The target is an antibiotic biosynthesis monooxygenase from Paenibacillus, or possibly one domain of it.

Target sequence: MPIRDKRDELAEILLEAAALLRDNKDCELYIVNVSDSDPNAVWVTELWSSQDAHAASLEGADTSELLKRGRPLIAGAEPLKLKPLGGKGF

The site spans several target strands and the neighbouring helices. An 88-residue minibinder pairs its single strand with the target's backbone and lays its helices alongside.

Starting binder: MNSDDKVLGSMKLRPSPNAGGGGSSKSSAAKAAAKATLLLLAAMWLYEERKKNKKKNKEADEKLERFFEKLAEVMSDEAFESFMRSLA

A model of the two together, with the target as the first chain:
């Protein structure tokens, strides 16, 4: 029983989240990914100009009341911090 | 040319089976998702730094606690517990 409809719904919401970040120059990448090998998951990959710039993006007007009213969209989250060593594309 | 401070984070997210039943607009859900994905990475990054640094730093520990409090507000209890276990 695939849950791809819920996976795709979450992916659409995360793509809208990416659009909200378009004007933030410190967020250099925000990529939403899916994989056939794990079809029940959505991956988000973020590249930030620095850890301090990322932390600063969390400051400002708090919308916590809106966040509290939302139904949880996420039943699990597994983060992985990576240090880019270089490459092509950035 | 010091671009050494760039950080890259990846987040595997599993959808809630009951998402979308609350009458929330898609725009509201997108804002919540944006904040949640940013908070998850910030909390993980700060936790990793605190784990590496044996010295007491009250200010950094209080900041991490505030990040965890905000995450508990935007995730289900089940998702938050799963995230906390993934840090250990």
């Amino acid at each position: 029983m695939p849950i791809r409809d819920k996976r795709d719904e979450l992916a659409e919401i995360l793509l809208e989240a990416a659009a909200l970040l378009r004007d933030n120059k410190d967020c250099e990448l925000y990529i939403v990914n899916v994989s056939d090998s794990d079809p029940n998951a959505v991956w988000v990959t973020e590249l930030w100009s620095s850890q301090d710039a990322h932390a600063a993006s969390l400051e400002g007007a708090d919308t916590s009341e809106l966040l509290k009213r939302g139904r949880p969209l996420i039943a699990g989250a597994e983060p992985l911090k990576l240090k880019p060593l270089g490459g092509k594309g950035f | 040319m010091n671009s050494d401070d760039k950080v890259l984070g990846s987040m595997k997210l599993r959808p809630s089976p009951n998402a979308g039943g609350g009458g929330s607009s898609k725009s509201s859900a997108a804002k919540a998702a944006a904040k949640a994905t940013l908070l998850l990475l910030a909390a993980m990054w700060l936790y990793e730094e605190r784990k590496k640094n044996k010295k007491k730093n009250k200010e950094a520990d209080e900041k991490l606690e505030r990040f965890f409090e905000k995450l508990a507000e935007v995730m289900s209890d089940e998702a938050f517990e799963s995230f906390m276990r993934s840090l250990a």

All structures and binding effects here are computational predictions, with no experimental measurements behind them. Each variant is compared with the working design, the best so far. Substitutions are always in the binder, and the partners they contact are in the target.

## Positions 19, 38 and 67

What does Ala19Leu/Leu38Arg/Phe67Tyr do to the starting binder?

Result: Predicted affinity increases, and this becomes the working design. In the loop after the strand, Leu19 adds packing against target Glu9, Leu10 and Ile13. Arg38, in the first helix, keeps leucine's contacts with Trp48, His54 and Leu58 while adding hydrogen bonds to Ser57, so a long chain with a polar tip seems to suit this spot. Tyr67 touches Leu58 as phenylalanine did.

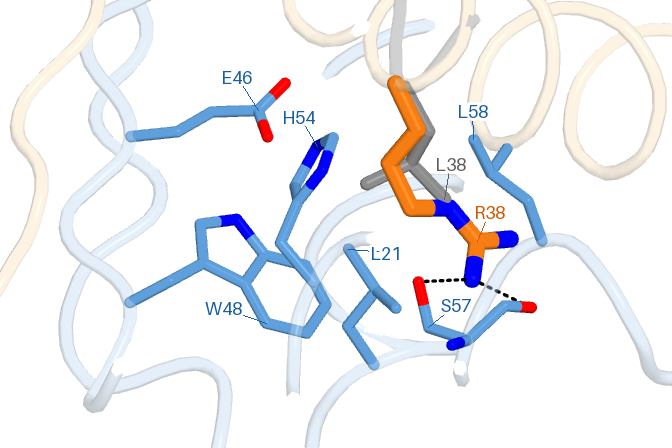
Leu38Arg near target Trp48, His54, Ser57 and Leu58, with the old side chain gray, the new one orange and target residues blue. Each close-up shows one of several predicted models, with close polar atoms joined by dashes; the description keeps to bonds found in a majority of the models.

## Positions 8 and 26

How does Leu8Met/Lys26Arg fare?

Result: It outperforms the working design in silico and is carried forward. Met8, on the strand, keeps leucine's packing and gains a backbone hydrogen bond with target Leu82. In the first helix, Lys26 formed a salt bridge with Glu12; Arg26 also reaches Glu16 and lies against Ile13. Arginine's broad charged tip plausibly fits this acidic pair.

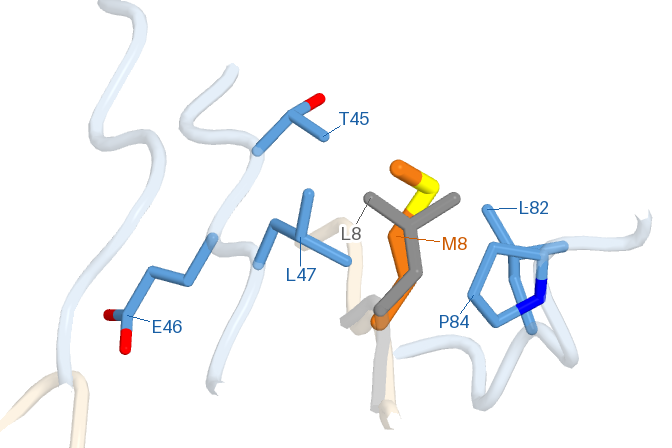
Leu8Met beside target Thr45, Leu47, Leu82 and Pro84.

## Positions 13 and 40

What follows from Leu13Val/Leu40Trp?

Result: Predicted affinity decreases sharply. On the strand, the shorter Val13 gives up target Leu14 and Ala77, although it picks up Leu10. Trp40, in the first helix, adds Ile74 to its Ala77 contact. Valine may underfill this hydrophobic patch, or tryptophan may crowd it.

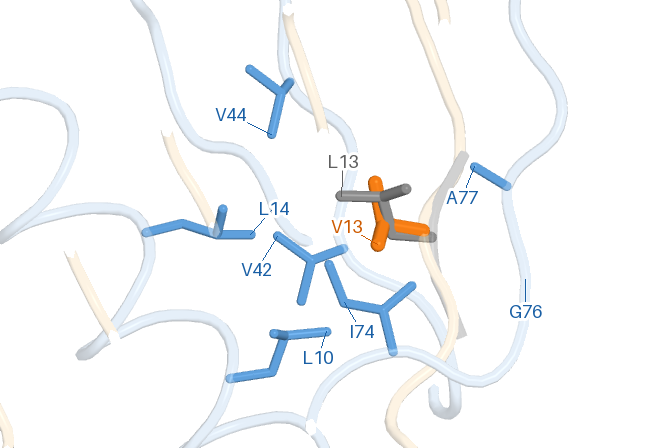
Leu13Val among target Leu10, Leu14, Ile74 and Ala77.

## Positions 17 and 30

What is the effect of Pro17Leu/Ala30Phe?

Result: The pair is predicted to impair binding. Loop position 17 hardly reaches the target with either residue. Phe30 adds target Ile13 to alanine's Glu16 contact, but binder Arg26 stops packing against Glu16. The ring may disturb its neighbour, or losing proline may loosen the loop.

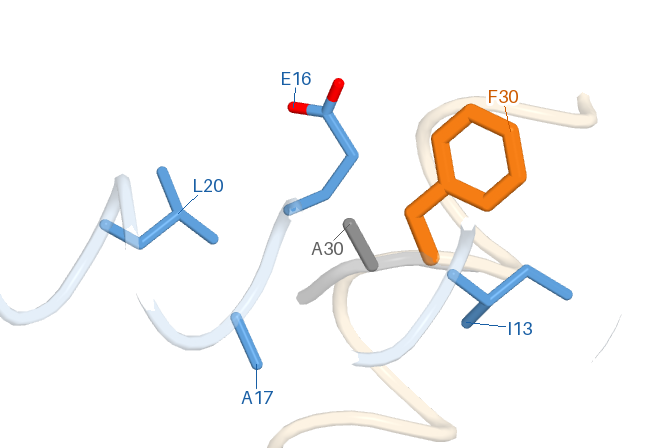
Ala30Phe facing target Ile13 and Glu16.

## Positions 41 and 82

How does the design respond to Leu41Arg/Ser82Ile?

Result: It scores far below the working design. Leu41 rested against target Glu46; Arg41 forms a salt bridge with it and touches His54. However, binder Thr37 loses its hydrogen bond to Glu46, and binder Arg38 its backbone bond to His54. Position 82 remains peripheral. The new ion pair may not repay burying a charge and displacing existing bonds.

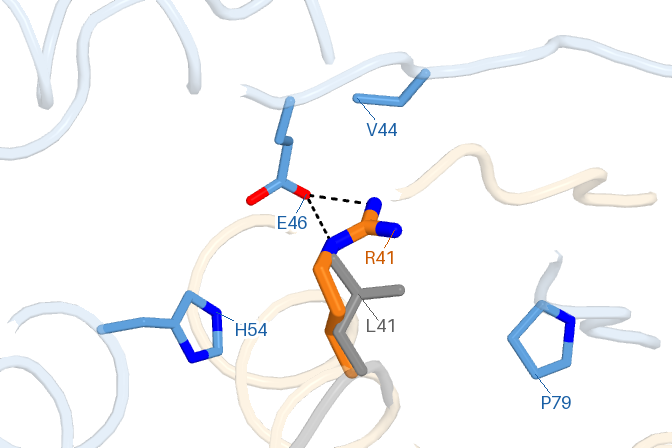
Leu41Arg near target Glu46 and His54.

## Positions 12 and 33

What happens with Lys12Tyr/Ala33Ile?

Result: This variant is expected to reduce affinity. On the strand, Tyr12 replaces lysine's salt bridge to target Asp38 with a hydrogen bond. In the first helix, Ile33 packs against Ile13, Leu14, Leu73 and Ile74, where alanine made little contact. The lost charge may outweigh that packing, or isoleucine may be too bulky.

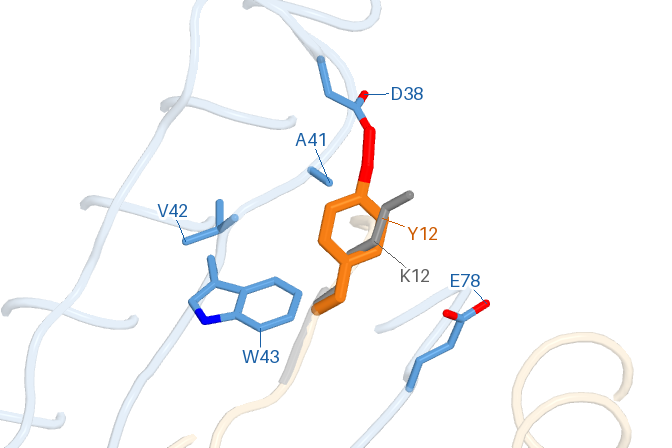
Lys12Tyr beside target Asp38, Trp43 and Glu78.

## Along the first helix

Where does Ser27Tyr/Leu41Ile/Met44Ile/Glu48Arg land?

Result: It underperforms in silico. Tyr27 gains target Leu20 and Ile41 gains His54. But Ile44 retains only Pro79 from methionine's Pro79, Leu80 and Lys81 contacts, and Arg48 pulls away from Lys81, perhaps through charge repulsion. Binder Met8 also loses its backbone bond with Leu82, suggesting a looser hold on this target strand.

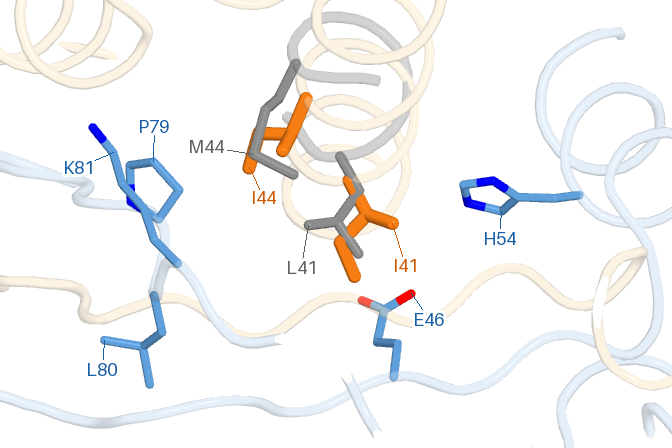
Met44Ile and Leu41Ile near target Glu46, His54, Pro79, Leu80 and Lys81.

## Positions 12, 24, 28 and 42

What comes of Lys12Arg/Ser24Leu/Ser28Glu/Ala42Gly?

Result: The combination is predicted to improve binding and becomes the working design. Arg12 preserves the salt bridge to target Asp38 and adds another to Glu78. Loop residue 24 shifts from Arg69 to Gly70, Glu28 settles against Leu66, and Gly42 has little contact. Spanning both acidic residues is an attractive explanation, though the four substitutions cannot be separated.

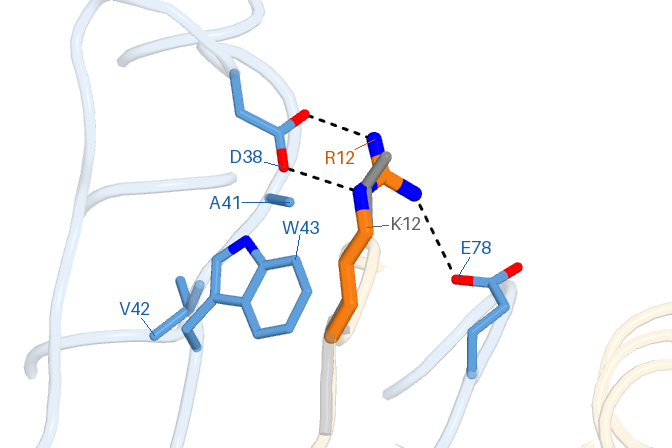
Lys12Arg with target Asp38, Trp43 and Glu78.

## Positions 29, 35 and 73

Does Ala29Ser/Lys35Met/Glu73Asn make a difference?

Result: Predicted affinity is essentially unchanged, so the working design stays. Ser29 touches target Ile13 as alanine did, and Met35 adds Leu58 to lysine's Thr63 contact. In the second helix, Asn73 trades a hydrogen bond to Ser64 for packing against Leu67. These exchanges may simply cancel.

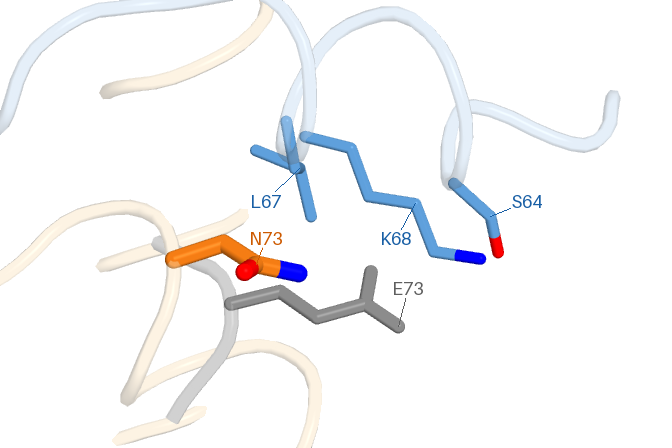
Glu73Asn near target Ser64, Leu67 and Lys68.

## Positions 46, 67 and 79

What about Leu46Ile/Tyr67Phe/Ala79Leu?

Result: It scores about level with the working design and is not adopted. Leu79, in the third helix, extends alanine's contact with target Ala75 across Ile74 to Ala77 and adds a backbone hydrogen bond. Phe67 loses Leu58, while position 46 stays marginal. More contact in one place brings no net predicted gain.

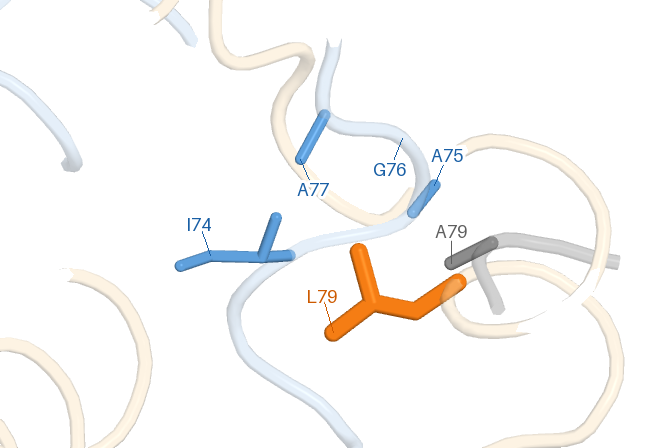
Ala79Leu along target Ile74, Ala75, Gly76 and Ala77.

## Positions 5 and 41

How does Asp5Gln/Leu41Met compare?

Result: Predicted binding holds steady, and the variant is set aside. Position 5 only grazes the target before and after. Met41 rests against target Glu46 as leucine did, although binder Thr37 loses its hydrogen bond there. A flexible, uncharged side chain appears acceptable at 41.

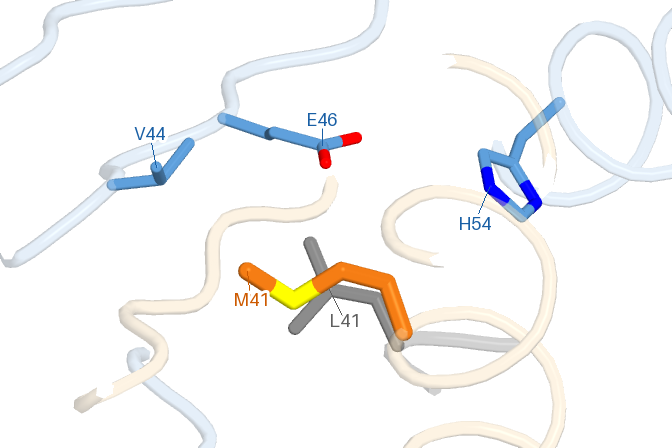
Leu41Met near target Val44, Glu46 and His54.

## Positions 5, 7 and 14

What does Asp5Ala/Val7Phe/Arg14Lys bring?

Result: It performs much like the working design in silico and is not kept. On the strand, Phe7 adds target Trp48, Ser50 and His54 to valine's Gln51 contact. Lys14 loses arginine's salt bridge with Glu78 but preserves the backbone bonds to Ala75 and Gly76. Ala5 stays peripheral. Either the gain offsets the loss, or neither matters much.

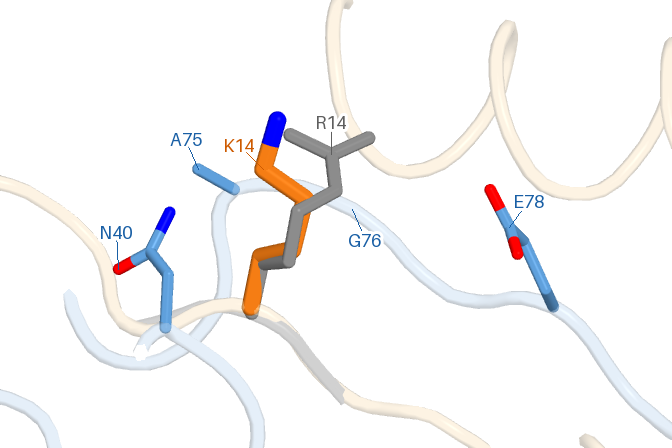
Arg14Lys near target Ala75, Gly76 and Glu78.

## Positions 4 and 10

What changes with Asp4Lys/Ser10Thr?

Result: The pair is expected to enhance affinity and joins the working design. Position 4 has no stable target contact either way. Thr10 keeps serine's hydrogen bonds to target Thr45 and Leu80, adds one to the Val44 backbone, and packs against Thr45, Leu80 and Leu82 instead of Trp43. Threonine favors strands and supplies an extra methyl group, making it the likelier contributor, though an indirect effect of Lys4 is possible.

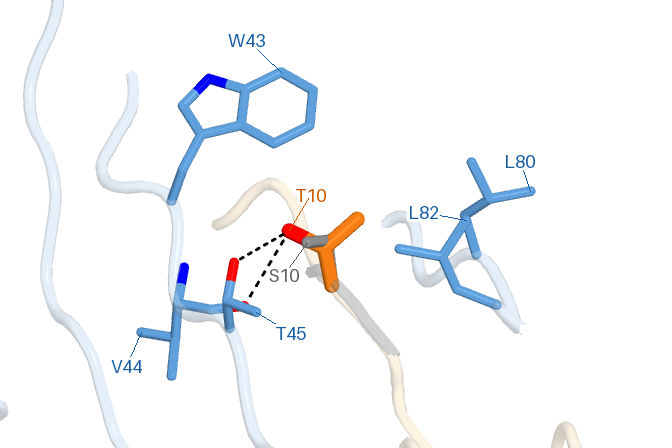
Ser10Thr among target Val44, Thr45, Leu80 and Leu82.

## Positions 12 and 34

How does Arg12Phe/Ala34Leu turn out?

Result: Predicted affinity decreases. Phe12 still lies against target Ala41 and Trp43 but cannot form salt bridges with Asp38 and Glu78. Leu34, in the first helix, extends from Ala17 to Leu20, Leu21 and Tyr30, while binder Arg38 loses Leu21. As with tyrosine, a ring seems a poor replacement for charge at 12, though crowding at 34 may contribute.

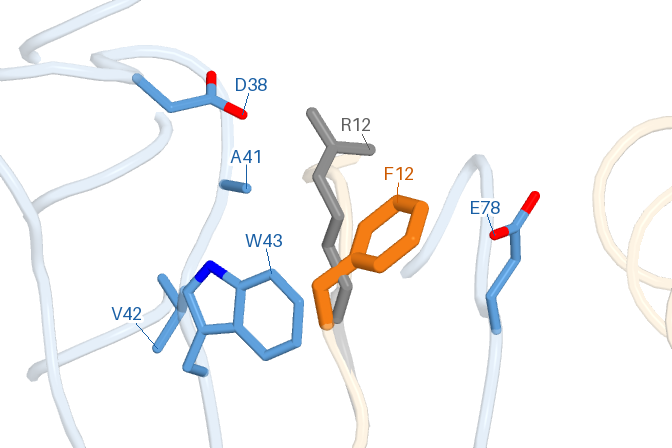
Arg12Phe beside target Asp38, Trp43 and Glu78.

## Positions 30, 31 and 49

What is the outcome of Ala30Glu/Lys31Tyr/Glu49Leu?

Result: These first-helix substitutions are predicted to impair binding severely. Glu30 brings a negative charge close to target Glu16, and binder Arg26 again loses its packing there. Tyr31 adds Thr63 and Leu66 to lysine's Leu20 contact, while position 49 goes from slight contact to no stable contact. Repulsion may compound the crowding suspected with Phe30.

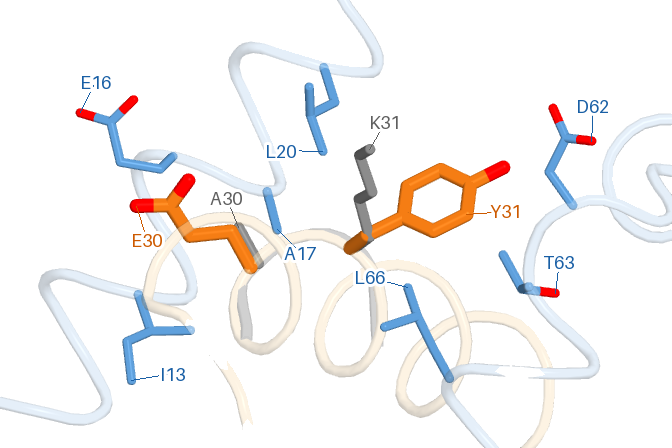
Ala30Glu and Lys31Tyr near target Glu16, Leu20, Thr63 and Leu66.

## Positions 12 and 42

What does Arg12Asn/Gly42Gln do?

Result: It scores below the working design. Asn12 hydrogen-bonds to target Glu78 but loses Asp38 and arginine's salt bridges. Gln42 gains a hydrogen bond to His54 and packs against Ala55 and Leu58, where glycine was barely involved. Removing the positive charge at 12 again accompanies a predicted loss.

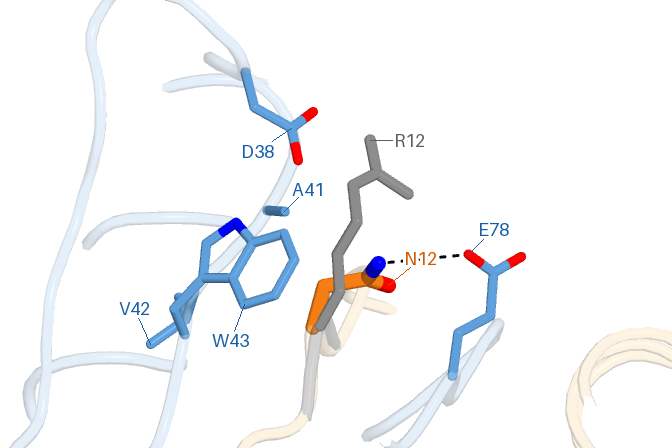
Arg12Asn with target Asp38, Trp43 and Glu78.

## Positions 7 and 75

How does Val7Tyr/Met75Lys perform?

Result: It underperforms by a wide margin in silico. Tyr7 keeps valine's contacts with target Trp48 and Gln51. In the loop after the second helix, Lys75 loses methionine's packing against Ile74 and its backbone hydrogen bond to Arg71. Since phenylalanine was tolerated at 7, suspicion falls on placing a charge at 75, although tyrosine's hydroxyl could also matter.

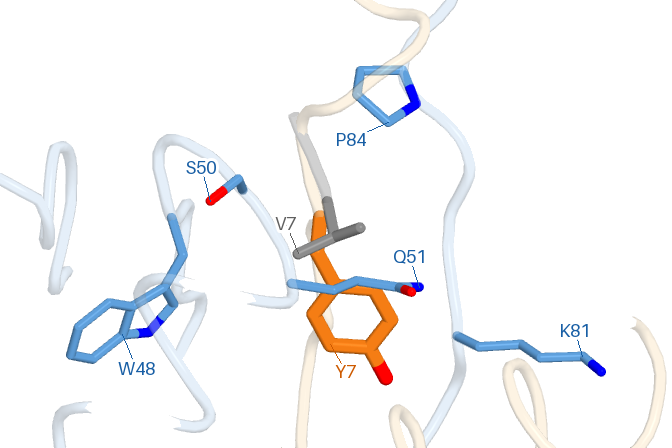
Val7Tyr near target Trp48, Ser50 and Gln51.

## Positions 1, 6 and 14

What is the effect of Met1Leu/Lys6Phe/Arg14Glu?

Result: This variant is expected to reduce affinity. Position 1 stays clear of the target. Just before the strand, Phe6 gives up lysine's salt bridge with target Glu28 while gaining Pro84 and Phe90. Glu14 keeps its backbone bonds but sits near the like-charged Glu78. Either change in charge could be responsible.

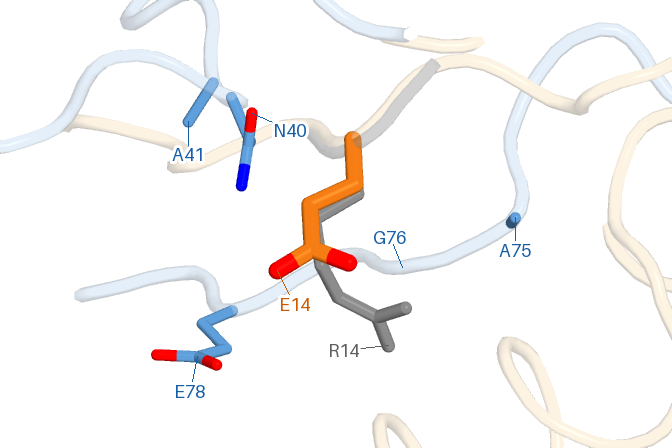
Arg14Glu near target Ala75, Gly76 and Glu78.

## What the target wants

The best design carries Asp4Lys/Leu8Met/Ser10Thr/Lys12Arg/Ala19Leu/Ser24Leu/Lys26Arg/Ser28Glu/Leu38Arg/Ala42Gly/Phe67Tyr. It scores far above the starting binder in silico, and its interface is predicted with confidence.

Final binder: MNSKDKVMGTMRLRPSPNLGGGGLSRSEAAKAAAKATRLLLGAMWLYEERKKNKKKNKEADEKLERYFEKLAEVMSDEAFESFMRSLA

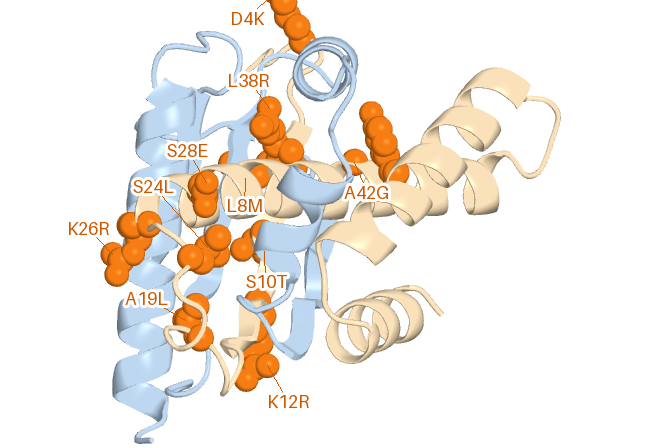
The final complex, with the target pale blue, the binder pale orange and side chains that differ from the start as orange spheres.

Because substitutions came in groups, preferences at individual positions are inferences. The predictions favor an interface built on binder strand residues 7 to 14, paired with the target's backbone on both sides, with methionine at 8, threonine at 10 and leucine at 13.

They also favor positive charges facing the target's acidic residues: binder Arg12 at Asp38 and Glu78, Arg26 at Glu12 and Glu16, and Lys6 at Glu28. Binder Arg38 suits a spot offering both packing and hydrogen bonding. Hydrophobic side chains fit at binder positions 19, 44 and 75, with leucine or methionine at 41 and a small residue at 30.

The predictions argue against uncharged residues at binder position 12, acidic ones at 14 or 30, positive ones at 41 or 75, and shortening 13 or 44. Added bulk deserves caution too: larger side chains at 33, 34 and 40 gained contacts, yet each came in a variant with lower predicted affinity.